Reshaping an antibody against a bacterial thioredoxin-like protein

The target is a bacterial protein with a thioredoxin-like fold, and the sequence used here may be one domain of it.

Target: MVEIKIFGKKNCAKCQTTKNKFHFFLKEWKVSDKVKVSFYDMDTVDGLAEGAFYGVGEVPTSILEKDGREEARWTGEVPKSEDFKKYLRERP

The binder is an antibody Fv, with each chain numbered sequentially.

Starting design: VH: EVKLEESGGGLVQPGGSMKLSCAASGFTFSLYEMDWVRQSPEKGLEWVAEIESKSFNYATNYAESVKGRFTISRDDSRSVVYLQMNNLKPEDTGIYYCTGNYFEYWGQGTTLTVSS VL: DIVLTQSPASLAVSLGQRATISCRASESVTDDEISFMNWFQQKAGQPPKFLIYAASRLESGVPARFSGSGSGTDFSLIIHPVEEDDTAVYFCQQSFQNPVTFGGGTKLEIK

Co-folded model of the target and the binder:
Amino acid sequence: MVEIKIFGKKNCAKCQTTKNKFHFFLKEWKVSDKVKVSFYDMDTVDGLAEGAFYGVGEVPTSILEKDGREEARWTGEVPKSEDFKKYLRERP
Amino acid sequence: EVKLEESGGGLVQPGGSMKLSCAASGFTFSLYEMDWVRQSPEKGLEWVAEIESKSFNYATNYAESVKGRFTISRDDSRSVVYLQMNNLKPEDTGIYYCTGNYFEYWGQGTTLTVSS
Amino acid sequence: DIVLTQSPASLAVSLGQRATISCRASESVTDDEISFMNWFQQKAGQPPKFLIYAASRLESGVPARFSGSGSGTDFSLIIHPVEEDDTAVYFCQQSFQNPVTFGGGTKLEIK
């Protein structure tokens, strides 16, 4: 089970681009049923709590987990398209 | 087959209120973000509001022209998205489309006319 | 807001010929080789229909005579060969940044 955790804010352009890139690749590779995406709004109590648990200090931060184990993390940046290929297309 | 069906449009005076509904079927509604897009001869296609799925904490966003006047909401158990529109202005006149899954699915639209 | 400018506003094309519709964005809608530019077709009395995503990817069920190209700020929708069923208004849309915005539309008529 692949899970993506995106930590961000509503008024954050990079956060929106990150979310949109995940949606694009999930559609492109037809893996929407194999990958769970969760967006955590760091302006909410629940989002802050989840961010603290994962040690998130800036937005956007994206964390990819496979079977509950962290496989990759992108801090303060939009993940590169090659990273999506590496973790979602070739290793779903 | 995916279906989105809007209802609730009509004629209303400036300053009035109206609530639109969009009934969805043929897909797992709770997994997808939903939007309202309106169309008028003067402004063309204009995004109005979005509401994310539960996974995205039902986050909402609004076009600046409707902030504070419009409220988008959803009921996942009934597969319906709503748009409450208050303090309506002539500029709000148009056809209102319900859309889903990042604009892949569209309803037939419901017409709102705001006129004295 | 990212402004999308379509050209021409209208065009008339003979059956079997090529129609080319342009869309220019006020700022780039491309990130790392992915262009967040979509195209929609709207026939009279109908809602918009999704045709192309990511500038060049055809939505399922869309005929291969539709194609898209471009990156950054300059994008094109090409219909070749044009058929009678293609009479519609065509819209570009960026989904790169909020608010999502649409072009003004291009009306295609078949001679």

The site centers on the target's helix from A13 to E28, where exposed H23 and F24 sit among the charges of K19, K21, K27 and E28. The V35 to S38 strand lies to one side, and V78 to K85 to the other. All structures here are modeled, and every effect on binding is a prediction drawn from them. Each trial is compared with the working design, the best one so far.

Q: Light-chain S95, in CDR-L3, hydrogen bonds through its backbone to the target's N20. What does S95A do?

A: Predicted affinity is about the same, and the change is not kept. Alanine makes the same backbone bond, so the serine hydroxyl seems dispensable.

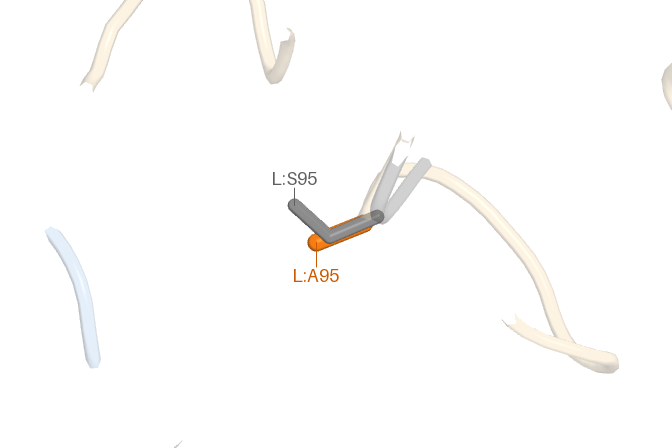
Light-chain S95A, with no target residue near enough to draw; close-ups show old side chains in gray, new ones in orange and target residues in blue. The close-ups each come from a single predicted structure, whose polar contacts are dashed; the text follows the consensus of the predictions, so the two can differ.

Q: Light-chain D32, in CDR-L1, rests against the target's S81 and hydrogen bonds to its side chain and backbone. How does D32F fare?

A: It is predicted to weaken binding and is dropped. The model cannot place the binder with confidence, so new contacts are unknown. A phenyl ring cannot accept aspartate's hydrogen bonds, which may explain the loss.

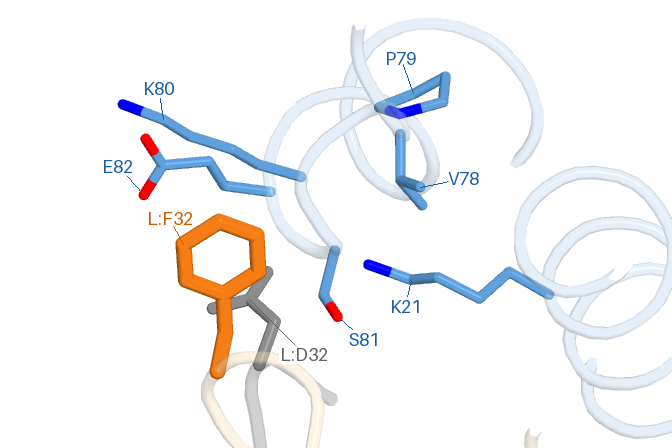
Light-chain D32F beside the target's K21 and V78 to E82.

Q: Light-chain I34, also in CDR-L1, packs against the target's F24 and F25. What comes of I34V?

A: The ranking hardly moves, so isoleucine stays. Valine reaches both rings, and light-chain F96 adds a backbone bond to the target's T17. Either branched hydrophobic side chain appears to suit this aromatic patch.

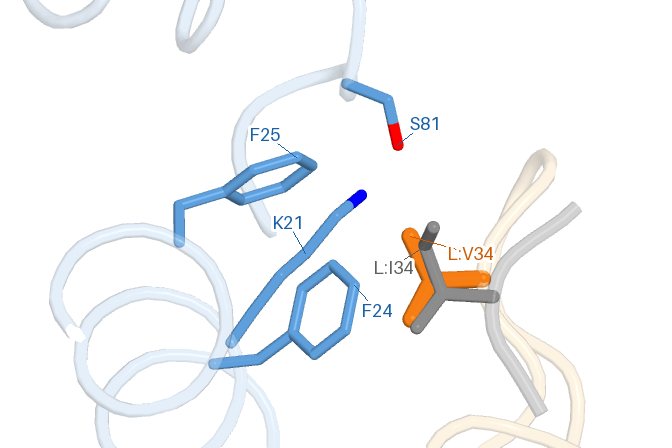
Light-chain I34V with the target's K21, F24, F25 and S81.

Q: What if light-chain D32, the partner of the target's S81, undergoes D32L?

A: Predicted affinity is lower, and aspartate stays. No reliable pose emerges. Leucine is close to aspartate in shape, so this result and the phenylalanine one suggest that polarity matters here.

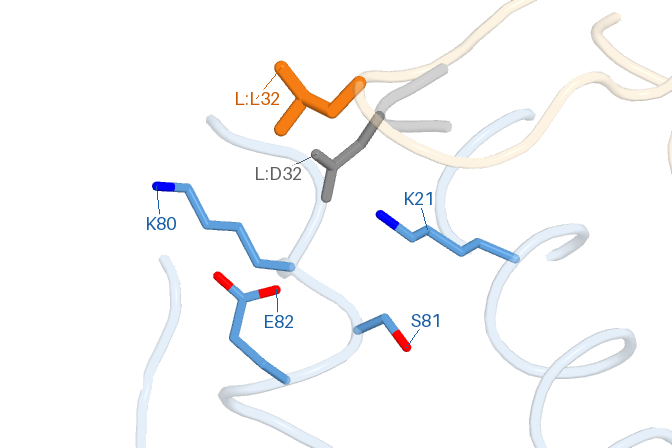
Light-chain D32L near the target's K21, K80, S81 and E82.

Q: Light-chain F36, in CDR-L1, lies against the target's K21 and F24. What is the effect of F36H?

A: The variant ranks worse and is set aside. Its placement is uncertain, but a smaller, more polar ring is plausibly a poorer match for a phenyl ring and the hydrocarbon stem of a lysine.

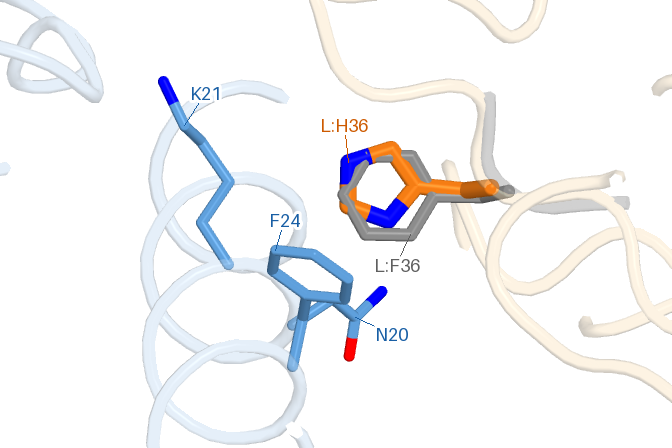
Light-chain F36H with the target's N20, K21 and F24.

Q: How does S95T affect light-chain S95, with its backbone bond to the target's N20?

A: It is level by the score and is not adopted. Threonine keeps the bond, as alanine does, so the position appears to work through its main chain.

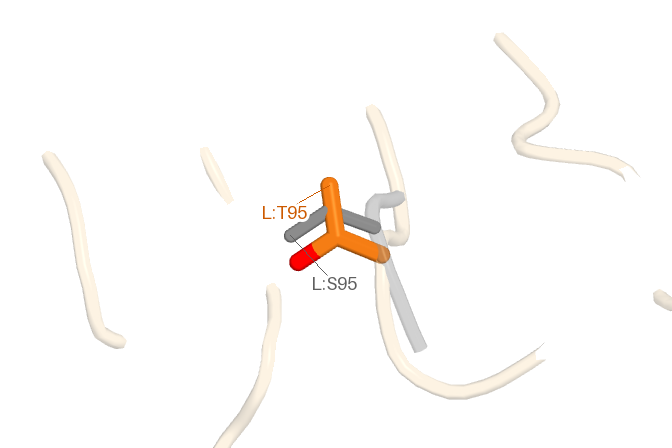
Light-chain S95T, with no target residue close enough to show.

Q: Light-chain D32 bonds to the target's S81, while light-chain R57, in CDR-L2, forms a salt bridge with the target's E28. What does D32L/R57L do?

A: The pair is predicted to weaken binding greatly and is discarded. The pose is unreliable. Since the drop exceeds that of D32L alone, the arginine's salt bridge probably contributes, at least when the aspartate is missing.

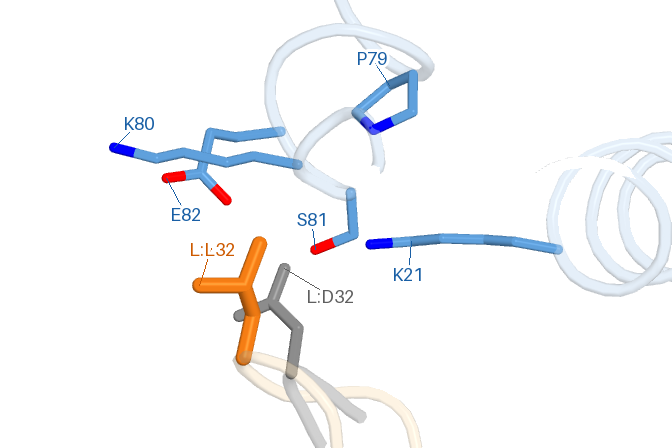
Light-chain D32L, from the paired change, near the target's K21 and P79 to E82.

Q: Light-chain F96, in CDR-L3, packs on the target's T17. What happens with F96L?

A: Predicted affinity is essentially unchanged, and the starting design remains the working design. Leucine still covers T17 and makes a backbone bond to the target's N20, which heavy-chain Y102 now also contacts. An aromatic ring seems unnecessary here.

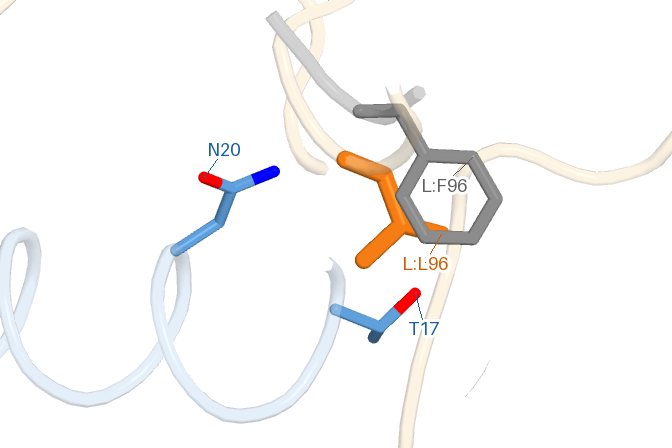
Light-chain F96L with the target's T17 and N20.

Q: Heavy-chain Y102, in CDR-H3, packs against the target's H23 and hydrogen bonds to it. How does Y102Q compare?

A: It is predicted to strengthen binding and enters the working design. Glutamine still packs on H23 but bonds to its backbone. Heavy-chain E33 now touches H23 too, and heavy-chain N101 gains packing and a backbone bond with the target's K27. The slimmer side chain may let the loops settle closer to the helix.

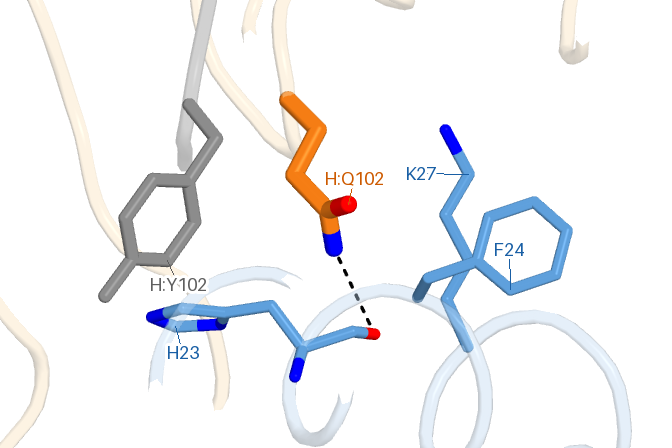
Heavy-chain Y102Q with the target's H23, F24 and K27.

Q: Light-chain I34 touches the target's F24 and F25, and light-chain F96 now contacts T17 and, through its own backbone, N20. What about I34V/F96K?

A: The pair is superior by the score, and both changes are carried forward. Each new residue keeps the old contacts, lysine presumably packing with its hydrocarbon stem. Light-chain D31 and E33 gain packing on the target's V78 and S81, respectively. Light-chain N98 switches to a backbone bond with the target's Q16, and light-chain Q97 loses its bonds to A13 and T17. I34V alone was neutral on an earlier design and F96K is untested alone, so neither can take the credit.

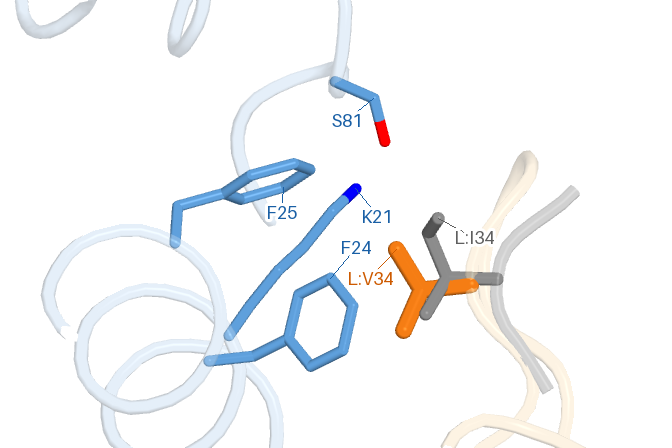
Light-chain I34V, from the paired change, with the target's K21, F24, F25 and S81.

Q: Heavy-chain E50, in CDR-H2, forms a salt bridge with the target's K19. Where does E50D land?

A: Predicted affinity is higher, and the change is kept, although the shorter acid makes no lasting contact with the target. Heavy-chain S55 gains bonds to the backbone of the target's S32 and V35, and light-chain Q97 regains its bond to A13. Heavy-chain F56 and N57 lose some contacts with the target's K19, V37 and S38. CDR-H2 may sit more favorably, but these trades do not clearly explain the gain.

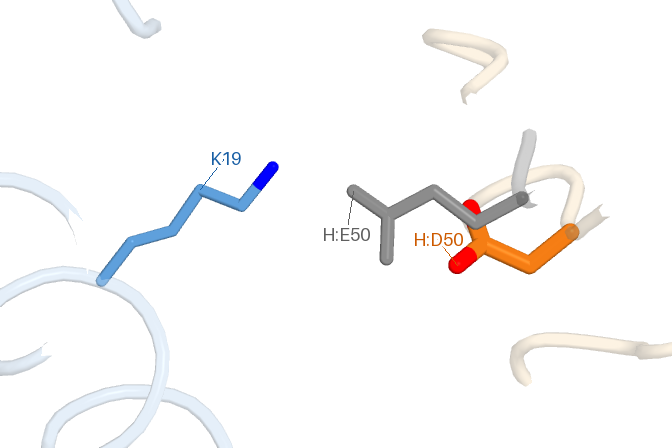
Heavy-chain E50D and the target's K19.

Q: Light-chain D31, in CDR-L1, packs on the target's T17 and V78 and forms a salt bridge with K21. Light-chain F36 covers the target's K21 and F24. What does D31Q/F36Q do?

A: It ranks far worse and is dropped, with no trustworthy pose to inspect. Removing a charge and a ring around the same lysine is a likely cause, though their shares cannot be separated.

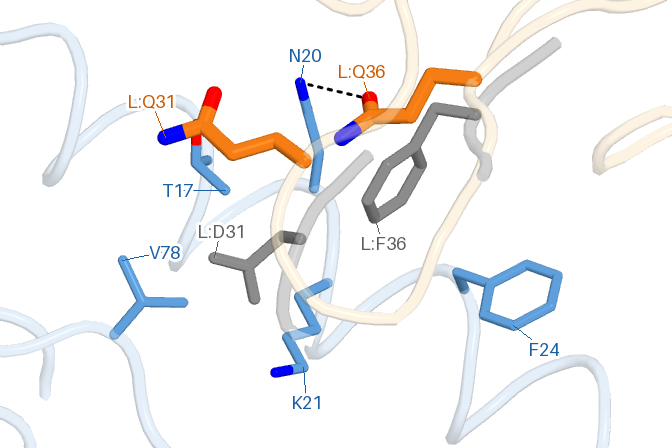
Light-chain D31Q/F36Q with the target's T17, N20, K21, F24 and V78.

Q: Heavy-chain E33, in CDR-H1, has no consistent target contact in the working design. What follows from E33D?

A: The change is predicted to strengthen binding and is adopted. Aspartate hydrogen bonds to the target's H23. Heavy-chain F56 gains packing on the target's K19 and F22, and light-chain N98 on Q16. The shorter side chain probably holds its carboxylate at a better distance from the histidine.

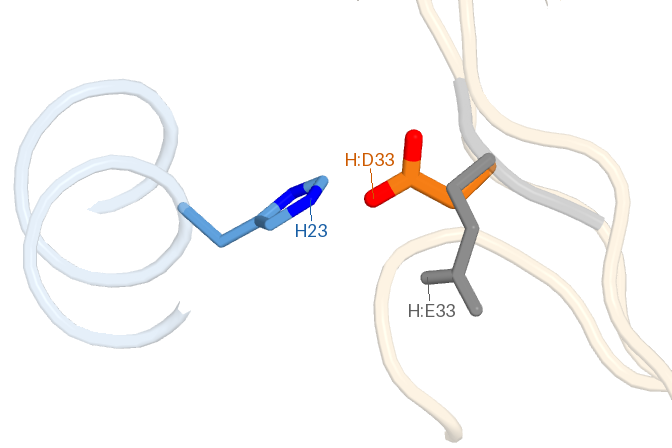
Heavy-chain E33D and the target's H23.

Q: Heavy-chain F56, in CDR-H2, nestles among the target's K19, F22, H23, L26 and V37. How does F56D fare?

A: Predicted affinity is much lower, so phenylalanine stays. Aspartate instead bonds to the backbone of the target's F39, and heavy-chain T60 gains a backbone bond to K10. Heavy-chain D33 and E52 both lose hold of the target's H23. The ring likely anchors the loop in a largely hydrophobic groove that a small charged group cannot fill.

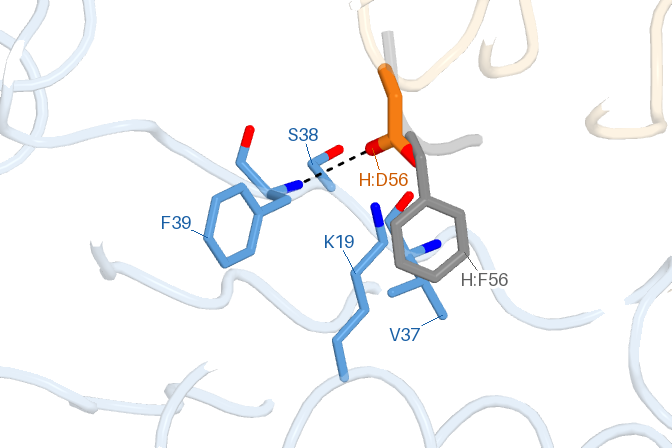
Heavy-chain F56D, with the old binder laid onto the new pose, near the target's K19, V37, S38 and F39.

Q: Heavy-chain E104, in CDR-H3, forms a salt bridge with the target's K27, and light-chain K96 contacts the target's T17 and N20. What happens with E104D/K96L?

A: The pair ranks about the same and is not kept. Both new residues preserve those contacts. Light-chain D32 gains packing on the target's K80 but loses a salt bridge to K21, while light-chain D31 and E33 lose packing on V78 and S81. Unless the changes offset each other, neither the acid's length nor the lysine's charge looks critical.

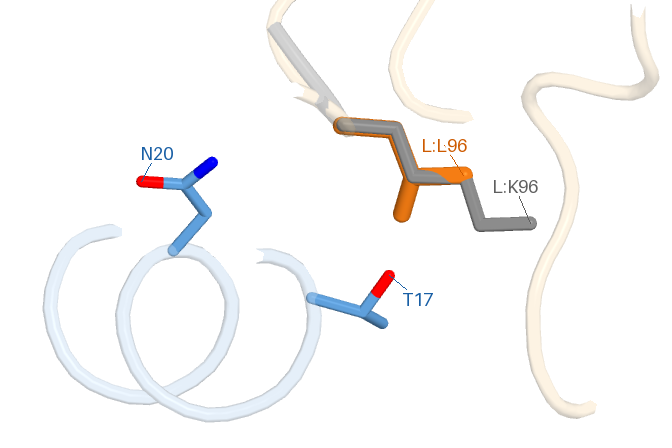
Light-chain K96L, from the paired change, with the target's T17 and N20.

Q: Light-chain Y53, a framework residue, now only grazes the target's F24 and E28. What does Y53N do?

A: Predicted affinity holds steady, and tyrosine stays. Asparagine is just as marginal a contact, which probably explains the tolerance. Elsewhere, heavy-chain N101 lets go of the target's K27 as heavy-chain E104 packs against it, and light-chain Q97 gains packing on the target's Q16.

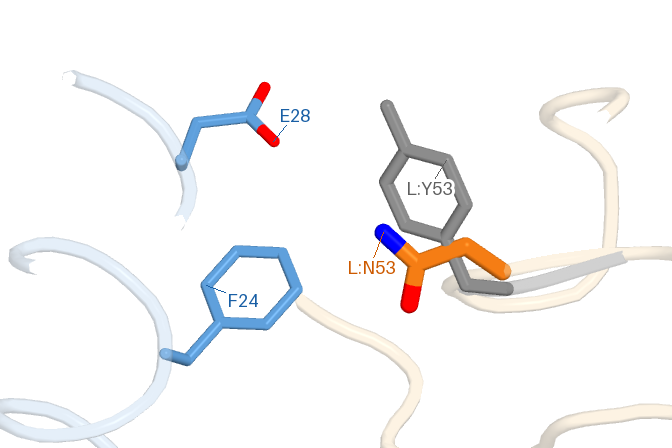
Light-chain Y53N with the target's F24 and E28.

Q: Light-chain D31 pairs with the target's K21 and packs on T17 and V78. What is the result of D31T?

A: It is far inferior by the score and is dropped. Threonine only brushes T17 and K21. Light-chain E33 loses a salt bridge to the target's K85, and heavy-chain F56 loses packing on K19 and F22. As in the glutamine variant, the negative charge is gone, suggesting that it helps hold the wider interface in place.

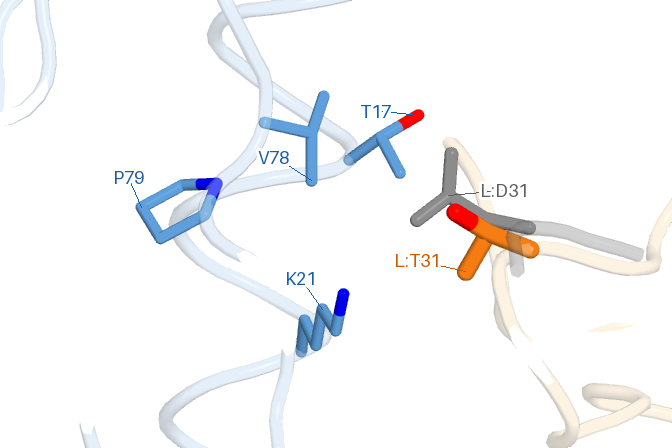
Light-chain D31T with the target's T17, K21, V78 and P79.

The best design overall combines heavy-chain E33D/E50D/Y102Q with light-chain I34V/F96K. It ranks far better than the start, and its interface is modeled with confidence.

Final design: VH: EVKLEESGGGLVQPGGSMKLSCAASGFTFSLYDMDWVRQSPEKGLEWVADIESKSFNYATNYAESVKGRFTISRDDSRSVVYLQMNNLKPEDTGIYYCTGNQFEYWGQGTTLTVSS VL: DIVLTQSPASLAVSLGQRATISCRASESVTDDEVSFMNWFQQKAGQPPKFLIYAASRLESGVPARFSGSGSGTDFSLIIHPVEEDDTAVYFCQQSKQNPVTFGGGTKLEIK

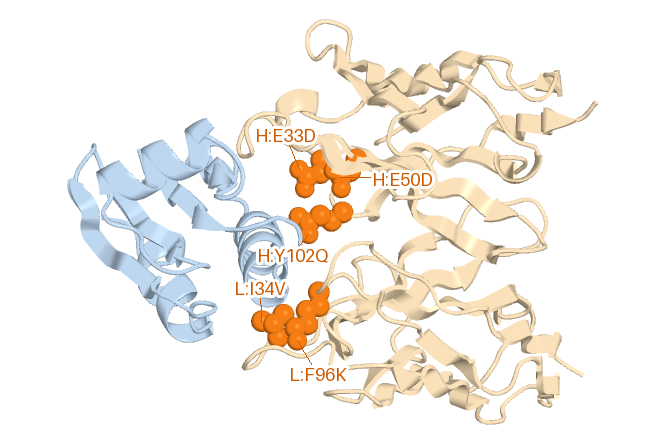
The final complex, with the target in pale blue, the binder in pale orange and the changed side chains as orange spheres.

For this target, the predictions favor hydrophobic anchors surrounded by well-placed acids. Heavy-chain F56 fills the groove by the target's F22, L26 and V37, while light-chain F36 and a valine or isoleucine at light-chain 34 cover the target's F24. Aspartates at light-chain 31 and 32 face the target's K21 and S81. The target's K27 meets an acid at heavy-chain 104, and its E28 meets light-chain R57.

Around the target's H23, the models prefer compact polar side chains: aspartate at heavy-chain 33 and glutamine at heavy-chain 102. They also favor aspartate at heavy-chain 50, even without a steady contact. Light-chain 53, 95 and 96 tolerate the alternatives tried. The changes to avoid, by these predictions, are neutralizing light-chain D31, making light-chain 32 hydrophobic, and replacing heavy-chain F56 or light-chain F36 with a polar side chain.